# Reading the interface between a minibinder and a spore coat protein

The starting design is an 86-residue minibinder that lays two helices against a largely helical spore coat protein from Bacillota, with a third helix contributing a salt bridge.

Target sequence: MLTQKELLHLEDFLGGEQSCVKTMNHLASTVQDNQCKQLFQQFAQKSQQHFQTVSKYLNNGQKLQ

Starting binder sequence: LEELLRALTNQYRDIRDVRKEADKTNMSDSLRRSFKDFVRRQQSYTKKAYLGVKTHVLRELGYTGIDEDAVLEDVDRLMEAVDNEN

Predicted starting complex, target first:
Amino acid sequence: MLTQKELLHLEDFLGGEQSCVKTMNHLASTVQDNQCKQLFQQFAQKSQQHFQTVSKYLNNGQKLQ
Amino acid sequence: LEELLRALTNQYRDIRDVRKEADKTNMSDSLRRSFKDFVRRQQSYTKKAYLGVKTHVLRELGYTGIDEDAVLEDVDRLMEAVDNEN
Repeated sequence: MLTQKELLHLEDFLGGEQSCVKTMNHLASTVQDNQCKQLFQQFAQKSQQHFQTVSKYLNNGQKLQ
Repeated sequence: LEELLRALTNQYRDIRDVRKEADKTNMSDSLRRSFKDFVRRQQSYTKKAYLGVKTHVLRELGYTGIDEDAVLEDVDRLMEAVDNEN
């Protein structure tokens, strides 16, 4: 169902979300300000959630083919 | 696919919310600039993914001759509307 171009864009998005999780967790471990730490942790958590949602959709699409 | 479009819209909204919360913090100028650049990059990834899925949904509904530039403009307007929500 998805074209090769559409799949590539979604894979780029998933790569970006994984990079966001890693980068935000690293920033959270290095900053001393608790508000910044919580912000970075929240962003990482949301990025992980969105990664899982999109990945689940792509896996279902591959199985339907 | 509507669920996927909804998820991408929510991701963009979550990025906006993170940006607003960052304005309330006391980040150094260097950290704040790096963070804003990273957020801008994540928004670009989300926009491209949304464009692709939206175009696919229109094709599945039977539309032909889809103008990707027109769809991109609609996505830009949606993202601006999300940015301006209060």

Binder Phe35 and Phe38 cover a hydrophobic patch around target Met24 and Phe43, while binder Leu8, Gln11, Thr46 and Ala49 surround target Phe13. All structures and binding effects here are computed estimates, untested by experiment. Each variant is built on the current lead, the best design so far.

## The first helix and the target's N-terminus

Q: How does the p.Asp14Tyr, p.His56Arg variant stack up against the starting design?

A: Behind it, in predicted binding. Asp14 hydrogen-bonds to target His50, and binder His56 to target Glu6 and the Met1 backbone. Neither replacement can be placed reliably, so the cause stays unclear.

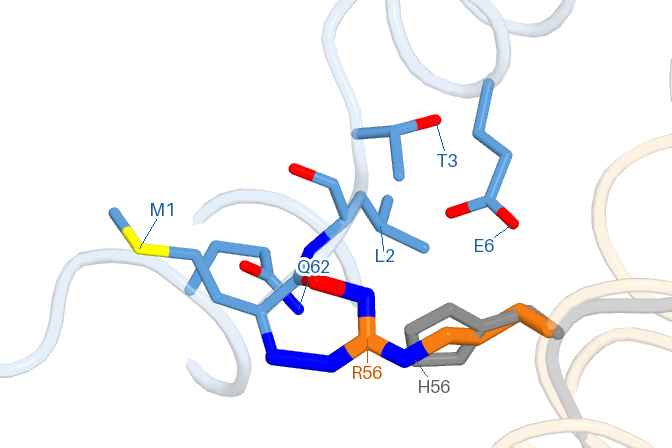
The p.His56Arg swap, with the old side chain gray, the new one orange, and target residues including Met1 and Glu6 blue. Only one of the repeated predictions is pictured each time, with dashes for its possible hydrogen bonds; the text counts only contacts that most of the models share.

Q: Judge p.Gln11Trp with p.Arg59Lys: does binding drop?

A: No, it is predicted to hold steady. Trp11 trades hydrogen bonds to target Glu17 and His50 for broader packing, while Lys59 loses the salt bridge to target Glu6. Gains and losses may cancel.

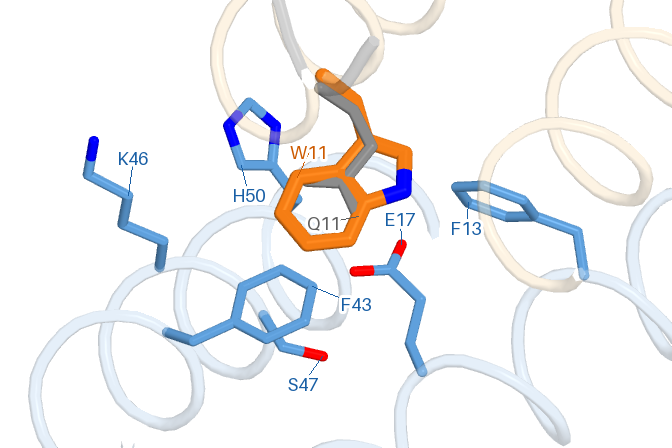
The p.Gln11Trp swap among target Phe13, Glu17, Phe43 and His50.

Q: Together, p.Leu4Val and p.Gln42Thr would impair recognition. True?

A: Not true; modelled recognition stays steady. The shorter Val4 keeps target Tyr57 but loses Val54, and Thr42 gives up a hydrogen bond to the target's Gly16 backbone. Neither lost contact seems essential.

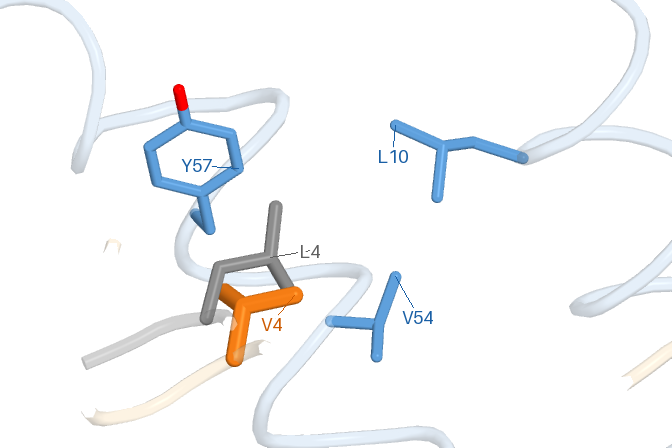
The p.Leu4Val swap near target Leu10, Val54 and Tyr57.

## The hydrophobic patch and neighboring loop

Q: What's the binding outcome of p.Leu1Phe with p.Phe35Tyr?

A: A predicted reduction. Leu1 rests on target Tyr57, and binder Phe35 on target Met24, Phe40 and Phe43. Burying a hydroxyl in that patch could be costly, but both new side chains have uncertain positions and either could be responsible.

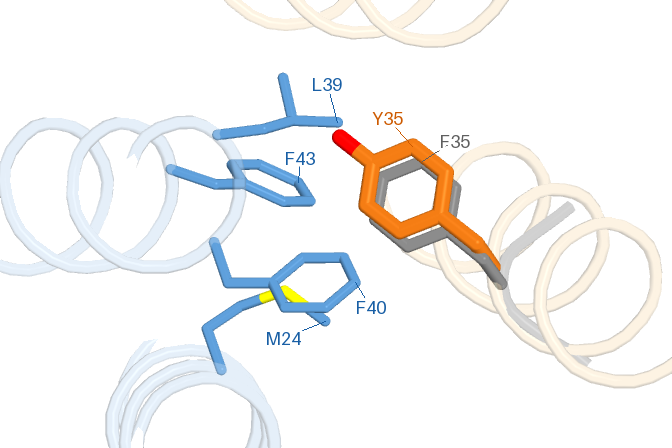
The p.Phe35Tyr swap among target Met24, Leu39, Phe40 and Phe43.

Q: Does p.Thr25Ile give better affinity than the current lead has?

A: No, about equal predicted affinity. This loop residue keeps target Gln35 and exchanges Cys36 for Leu39, apparently moving its packing without improving it.

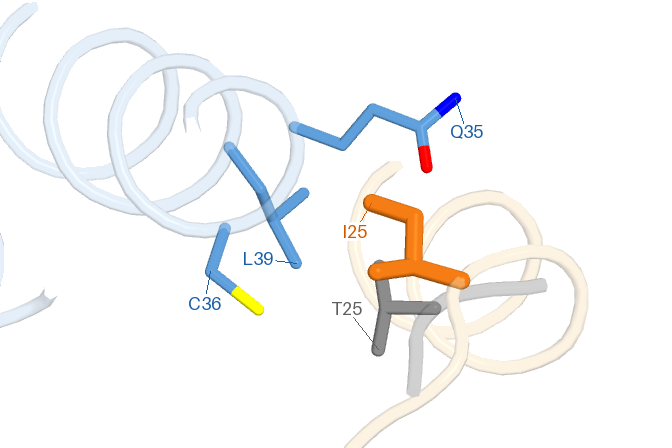
The p.Thr25Ile swap beside target Gln35, Cys36 and Leu39.

Q: How does p.Met27Tyr with p.Tyr45Glu compare with the current lead?

A: It falls behind in computed binding. Met27 lies against target Phe40, and binder Tyr45 against target Asp12 and Gly16. Glutamate might repel that aspartate, though the model places neither replacement with confidence.

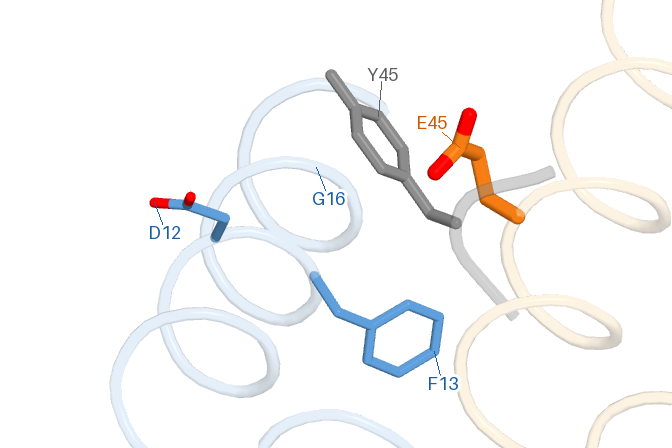
The p.Tyr45Glu swap near target Asp12, Phe13 and Gly16.

## The second helix, from target Glu6 to Glu17

Q: Consider p.Asn10Leu with p.Lys48Leu: does binding drop?

A: No, it holds steady in the prediction. Asn10 only grazes target His50, and its replacement finds no lasting partner. At binder position 48, lysine and leucine alike just brush target His9.

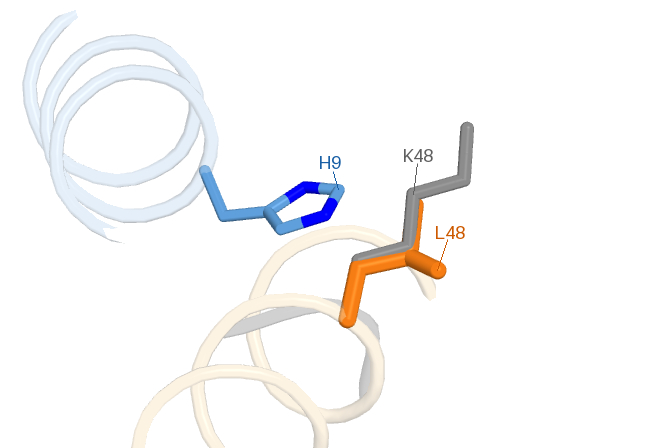
The p.Lys48Leu swap beside target His9.

Q: Pairing p.Lys48Leu with p.Glu68Gln would impair recognition. True?

A: Not true; recognition is expected to stay level. Here Leu48 does settle against target His9, while Gln68, on the binder's third helix, forfeits the salt bridge to target Lys5. The effects may be small or may offset each other.

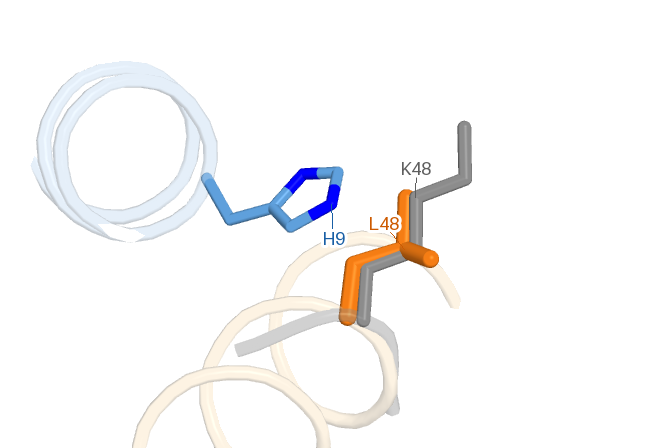
Target His9 with the binder's p.Lys48Leu swap.

Q: What does p.Lys48Tyr do to binding?

A: It brings a large predicted improvement, and this variant becomes the current lead. Tyrosine lies against target His9, which lysine hardly reaches. Since neither leucine variant gains, the aromatic ring plausibly suits histidine better than an aliphatic chain does. Contacts also shift elsewhere, with binder Asp14 now packing against target His50.

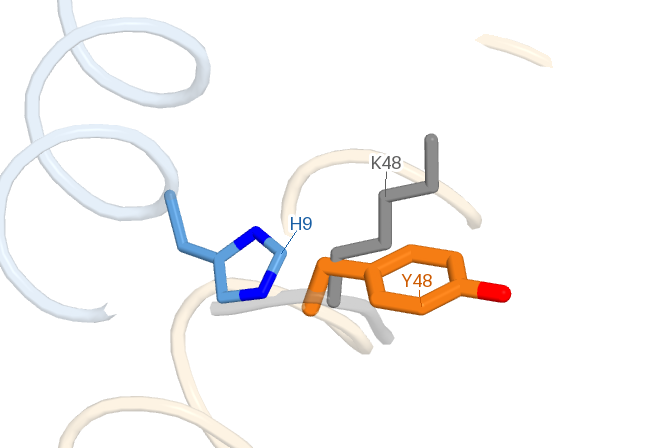
The p.Lys48Tyr swap beside target His9.

Q: Does p.Val18Tyr with p.Gln42Lys improve affinity over the current lead?

A: No, predicted affinity is poorer. Val18 touches target Phe43, and tyrosine extends to target Leu39, Gln42 and Lys46. Binder Lys42 exchanges the bond to the target's Gly16 backbone for a salt bridge with Glu17 and a hydrogen bond to Ser47. Crowding or the cost of burying a charge may outweigh the added contacts.

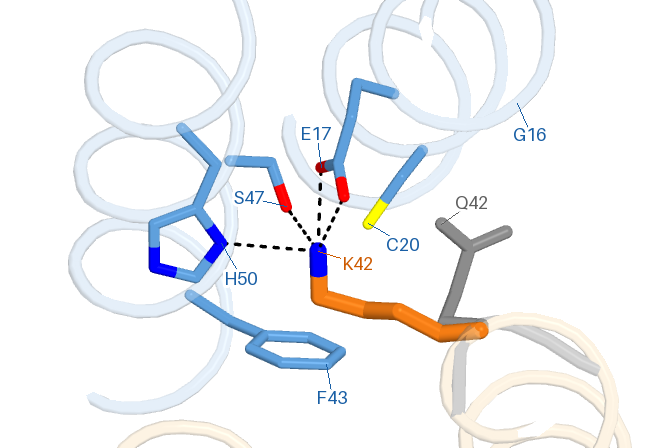
The p.Gln42Lys swap among target Gly16, Glu17, Phe43 and Ser47.

Q: Where does p.Thr46Ile stand against the current lead?

A: Roughly level in modelled binding. Both side chains are beta-branched and meet target Phe13, so the extra hydrophobicity seems to add little.

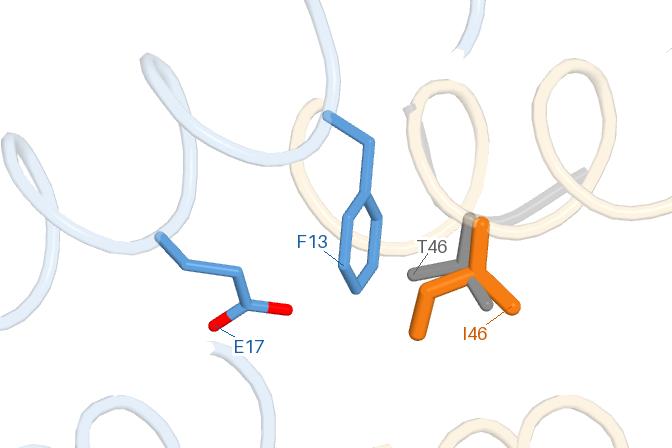
The p.Thr46Ile swap near target Phe13 and Glu17.

Q: Judge p.Tyr48Arg with p.Thr55Ile: does binding drop?

A: Yes, predicted binding drops sharply. Arg48 scarcely meets target His9, and Ile55 cannot make threonine's hydrogen bond to target Glu6. This fits a preference for tyrosine at binder position 48, although both swaps may contribute.

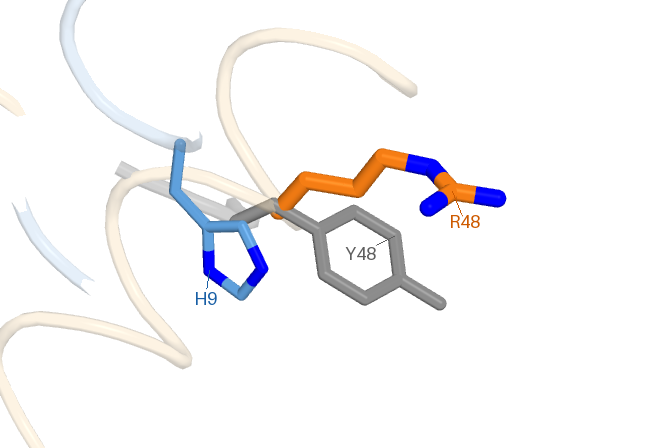
The p.Tyr48Arg swap beside target His9.

Q: On its own, p.His56Gln would impair recognition. True?

A: True, according to the model. Glutamine keeps the contacts with target Met1 and Leu2, but target Glu6 loses hydrogen bonds from this residue's backbone and from binder Thr55. A ring may seat this end of the helix better.

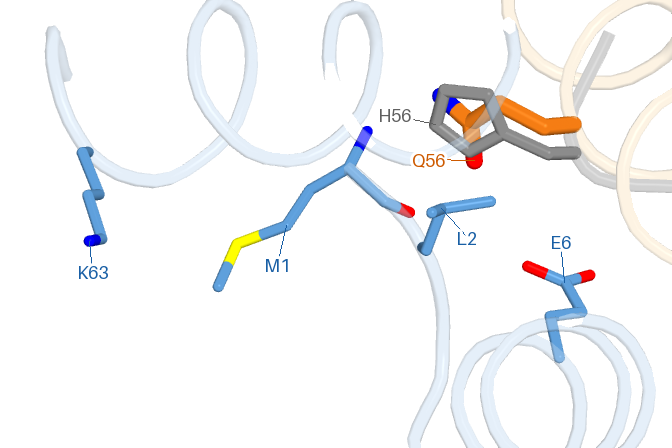
The p.His56Gln swap near target Met1, Leu2 and Glu6.

## The surface around target His50

Q: What's the binding outcome of p.Gln11Trp with p.Tyr45Leu?

A: A computed reduction. In the current lead Gln11 touches only target His50, whereas tryptophan also spreads across Phe13, Glu17, Phe43, Lys46 and Ser47. Binder Leu45 loses target Gly16, and binder Asp14 stops packing against target His50. The bulky ring may disturb its neighbors, though the earlier Trp11 variant tolerates it.

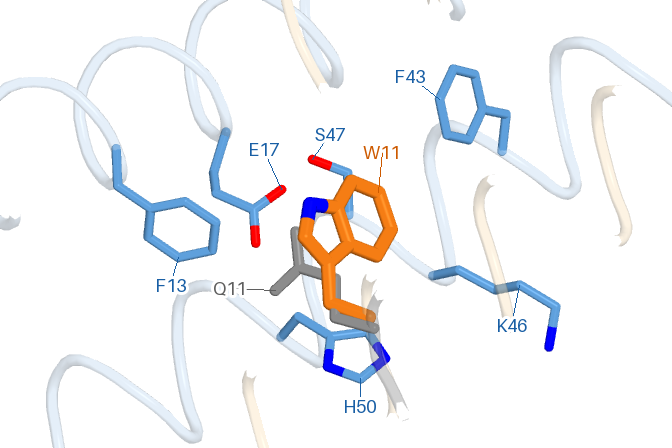
The p.Gln11Trp swap among target Phe13, Phe43, Lys46 and His50.

Q: Does p.Gln11Ile with p.Tyr45Leu give better affinity than the current lead has?

A: Yes, better predicted affinity, and both swaps carry forward. Ile11 contacts target Phe13 as well as His50, while Leu45 retains only target Asp12. The previous variant also has Leu45, so isoleucine outperforms tryptophan here, probably by fitting more compactly. Leucine's own contribution is unresolved.

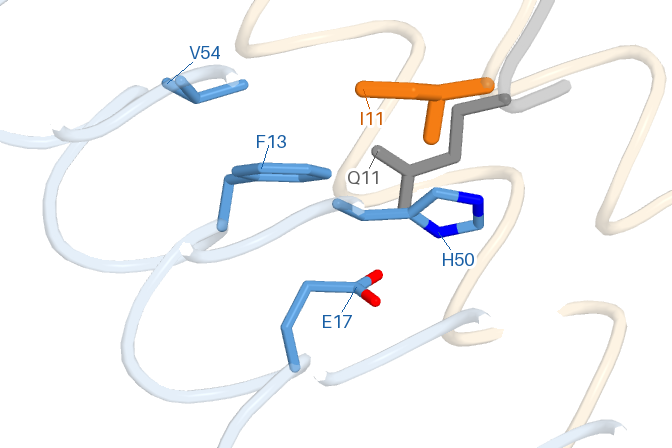
The p.Gln11Ile swap among target Phe13, Glu17, His50 and Val54.

Q: How does p.Glu3Trp with p.Ile15Ala stack up?

A: Ahead in predicted binding, making it the current lead. Trp3 rests on target Tyr57 just as glutamate does, while Ala15 keeps target Phe43 and releases His50. Packing also thins elsewhere, so the contacts do not explain the gain.

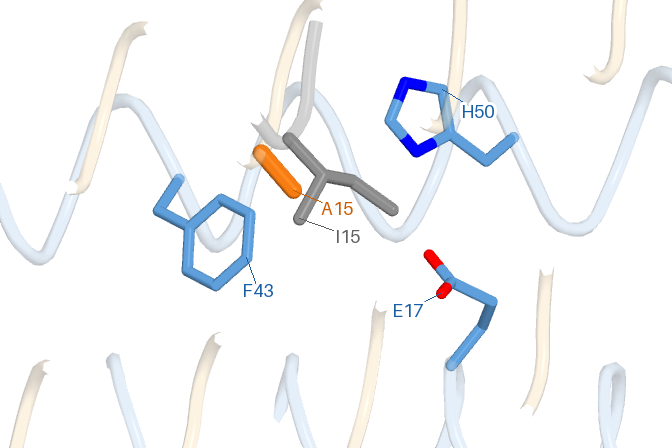
The p.Ile15Ala swap near target Glu17, Phe43 and His50.

## The rim at target Met1 and Tyr57

Q: Take p.His56Tyr: does binding drop?

A: No, computed binding holds steady, and histidine stays. Both rings lie against target Met1 and Leu2. Given glutamine's poorer showing, ring shape may be what matters.

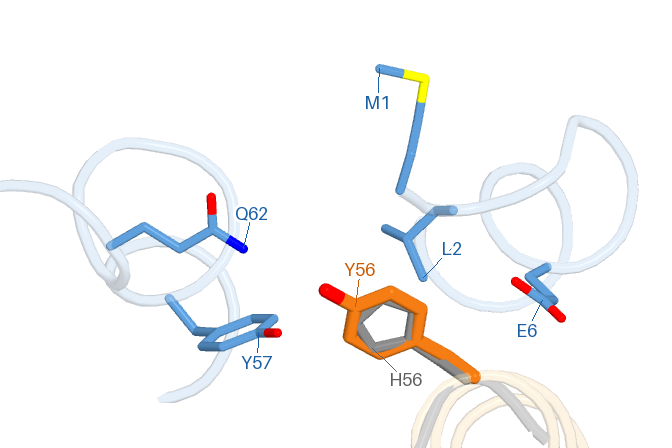
The p.His56Tyr swap near target Met1, Leu2 and Glu6.

Q: The reversal p.Trp3Glu would impair recognition. True?

A: Not true; predicted recognition improves, and this becomes the current lead. Glutamate only skims target Tyr57, where tryptophan packs, but binder Leu4 regains target Val54. This variant differs from the first Ile11 lead only by p.Ile15Ala, which isolates that swap as favorable, perhaps because it relieves crowding.

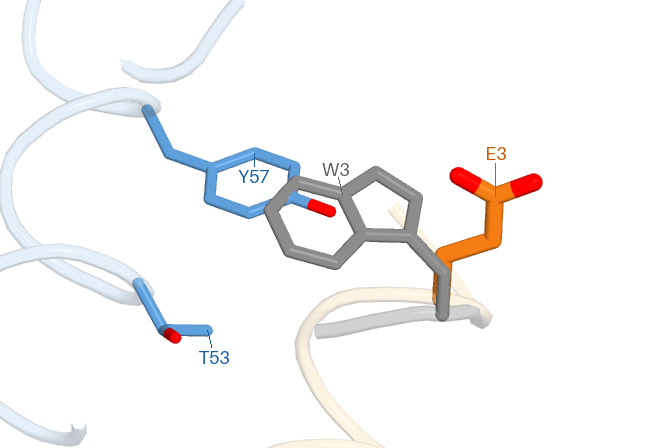
The p.Trp3Glu swap beside target Thr53 and Tyr57.

Q: What's the effect of p.Glu60Trp on binding?

A: A predicted reduction, so glutamate stays. Glu60 sits at the edge of target Met1's reach, and tryptophan finds no stable contact, possibly leaving a large hydrophobic ring exposed.

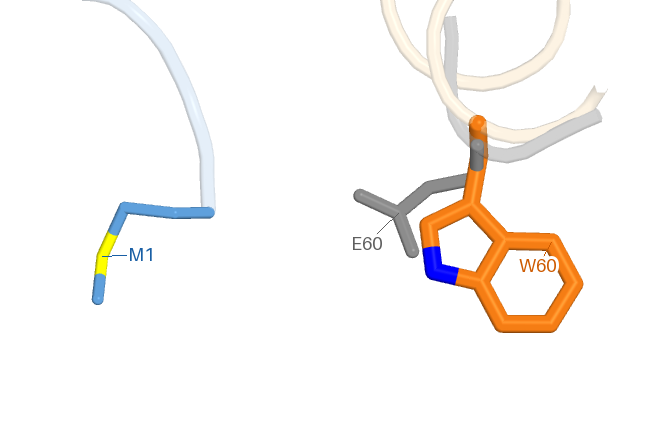
The p.Glu60Trp swap near target Met1.

## The whole interface

The best design carries p.Gln11Ile, p.Ile15Ala, p.Tyr45Leu and p.Lys48Tyr. Its predicted binding is far better than the starting design's, and its interface is modelled with confidence.

Final binder sequence: LEELLRALTNIYRDARDVRKEADKTNMSDSLRRSFKDFVRRQQSLTKYAYLGVKTHVLRELGYTGIDEDAVLEDVDRLMEAVDNEN

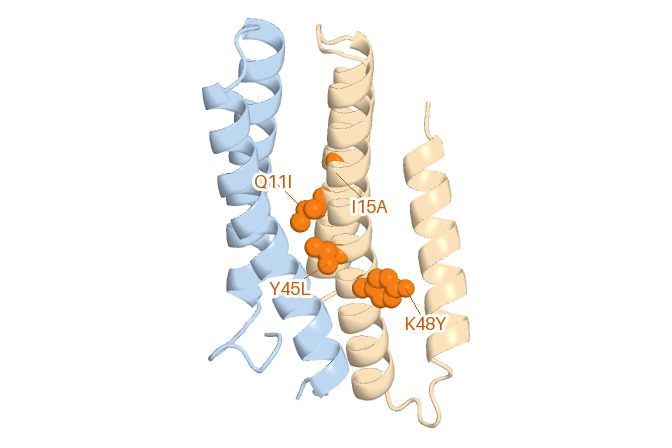
The final complex, with the target pale blue, the binder pale orange, and side chains that differ from the start as orange spheres.

The predictions favor a binder with tyrosine at position 48 against target His9, a compact hydrophobic residue at 11 between target Phe13 and His50, and a small one at 15. They also favor a ring at binder position 56, beside target Met1 and Leu2. The best design keeps Phe35 and Phe38 on the hydrophobic patch, along with polar links from binder Asp14 to target Lys46 and His50, and from binder Thr55 and Arg59 to target Glu6.

In the binder, the predictions argue against Gln56, Trp3 and Trp60, and against Trp11 in place of isoleucine. Tyr35, Lys42, Glu45 and Arg48 also deserve caution, though each appears only alongside another swap. Overall, the modelled target rewards side chains that fit their sites more than it rewards added bulk.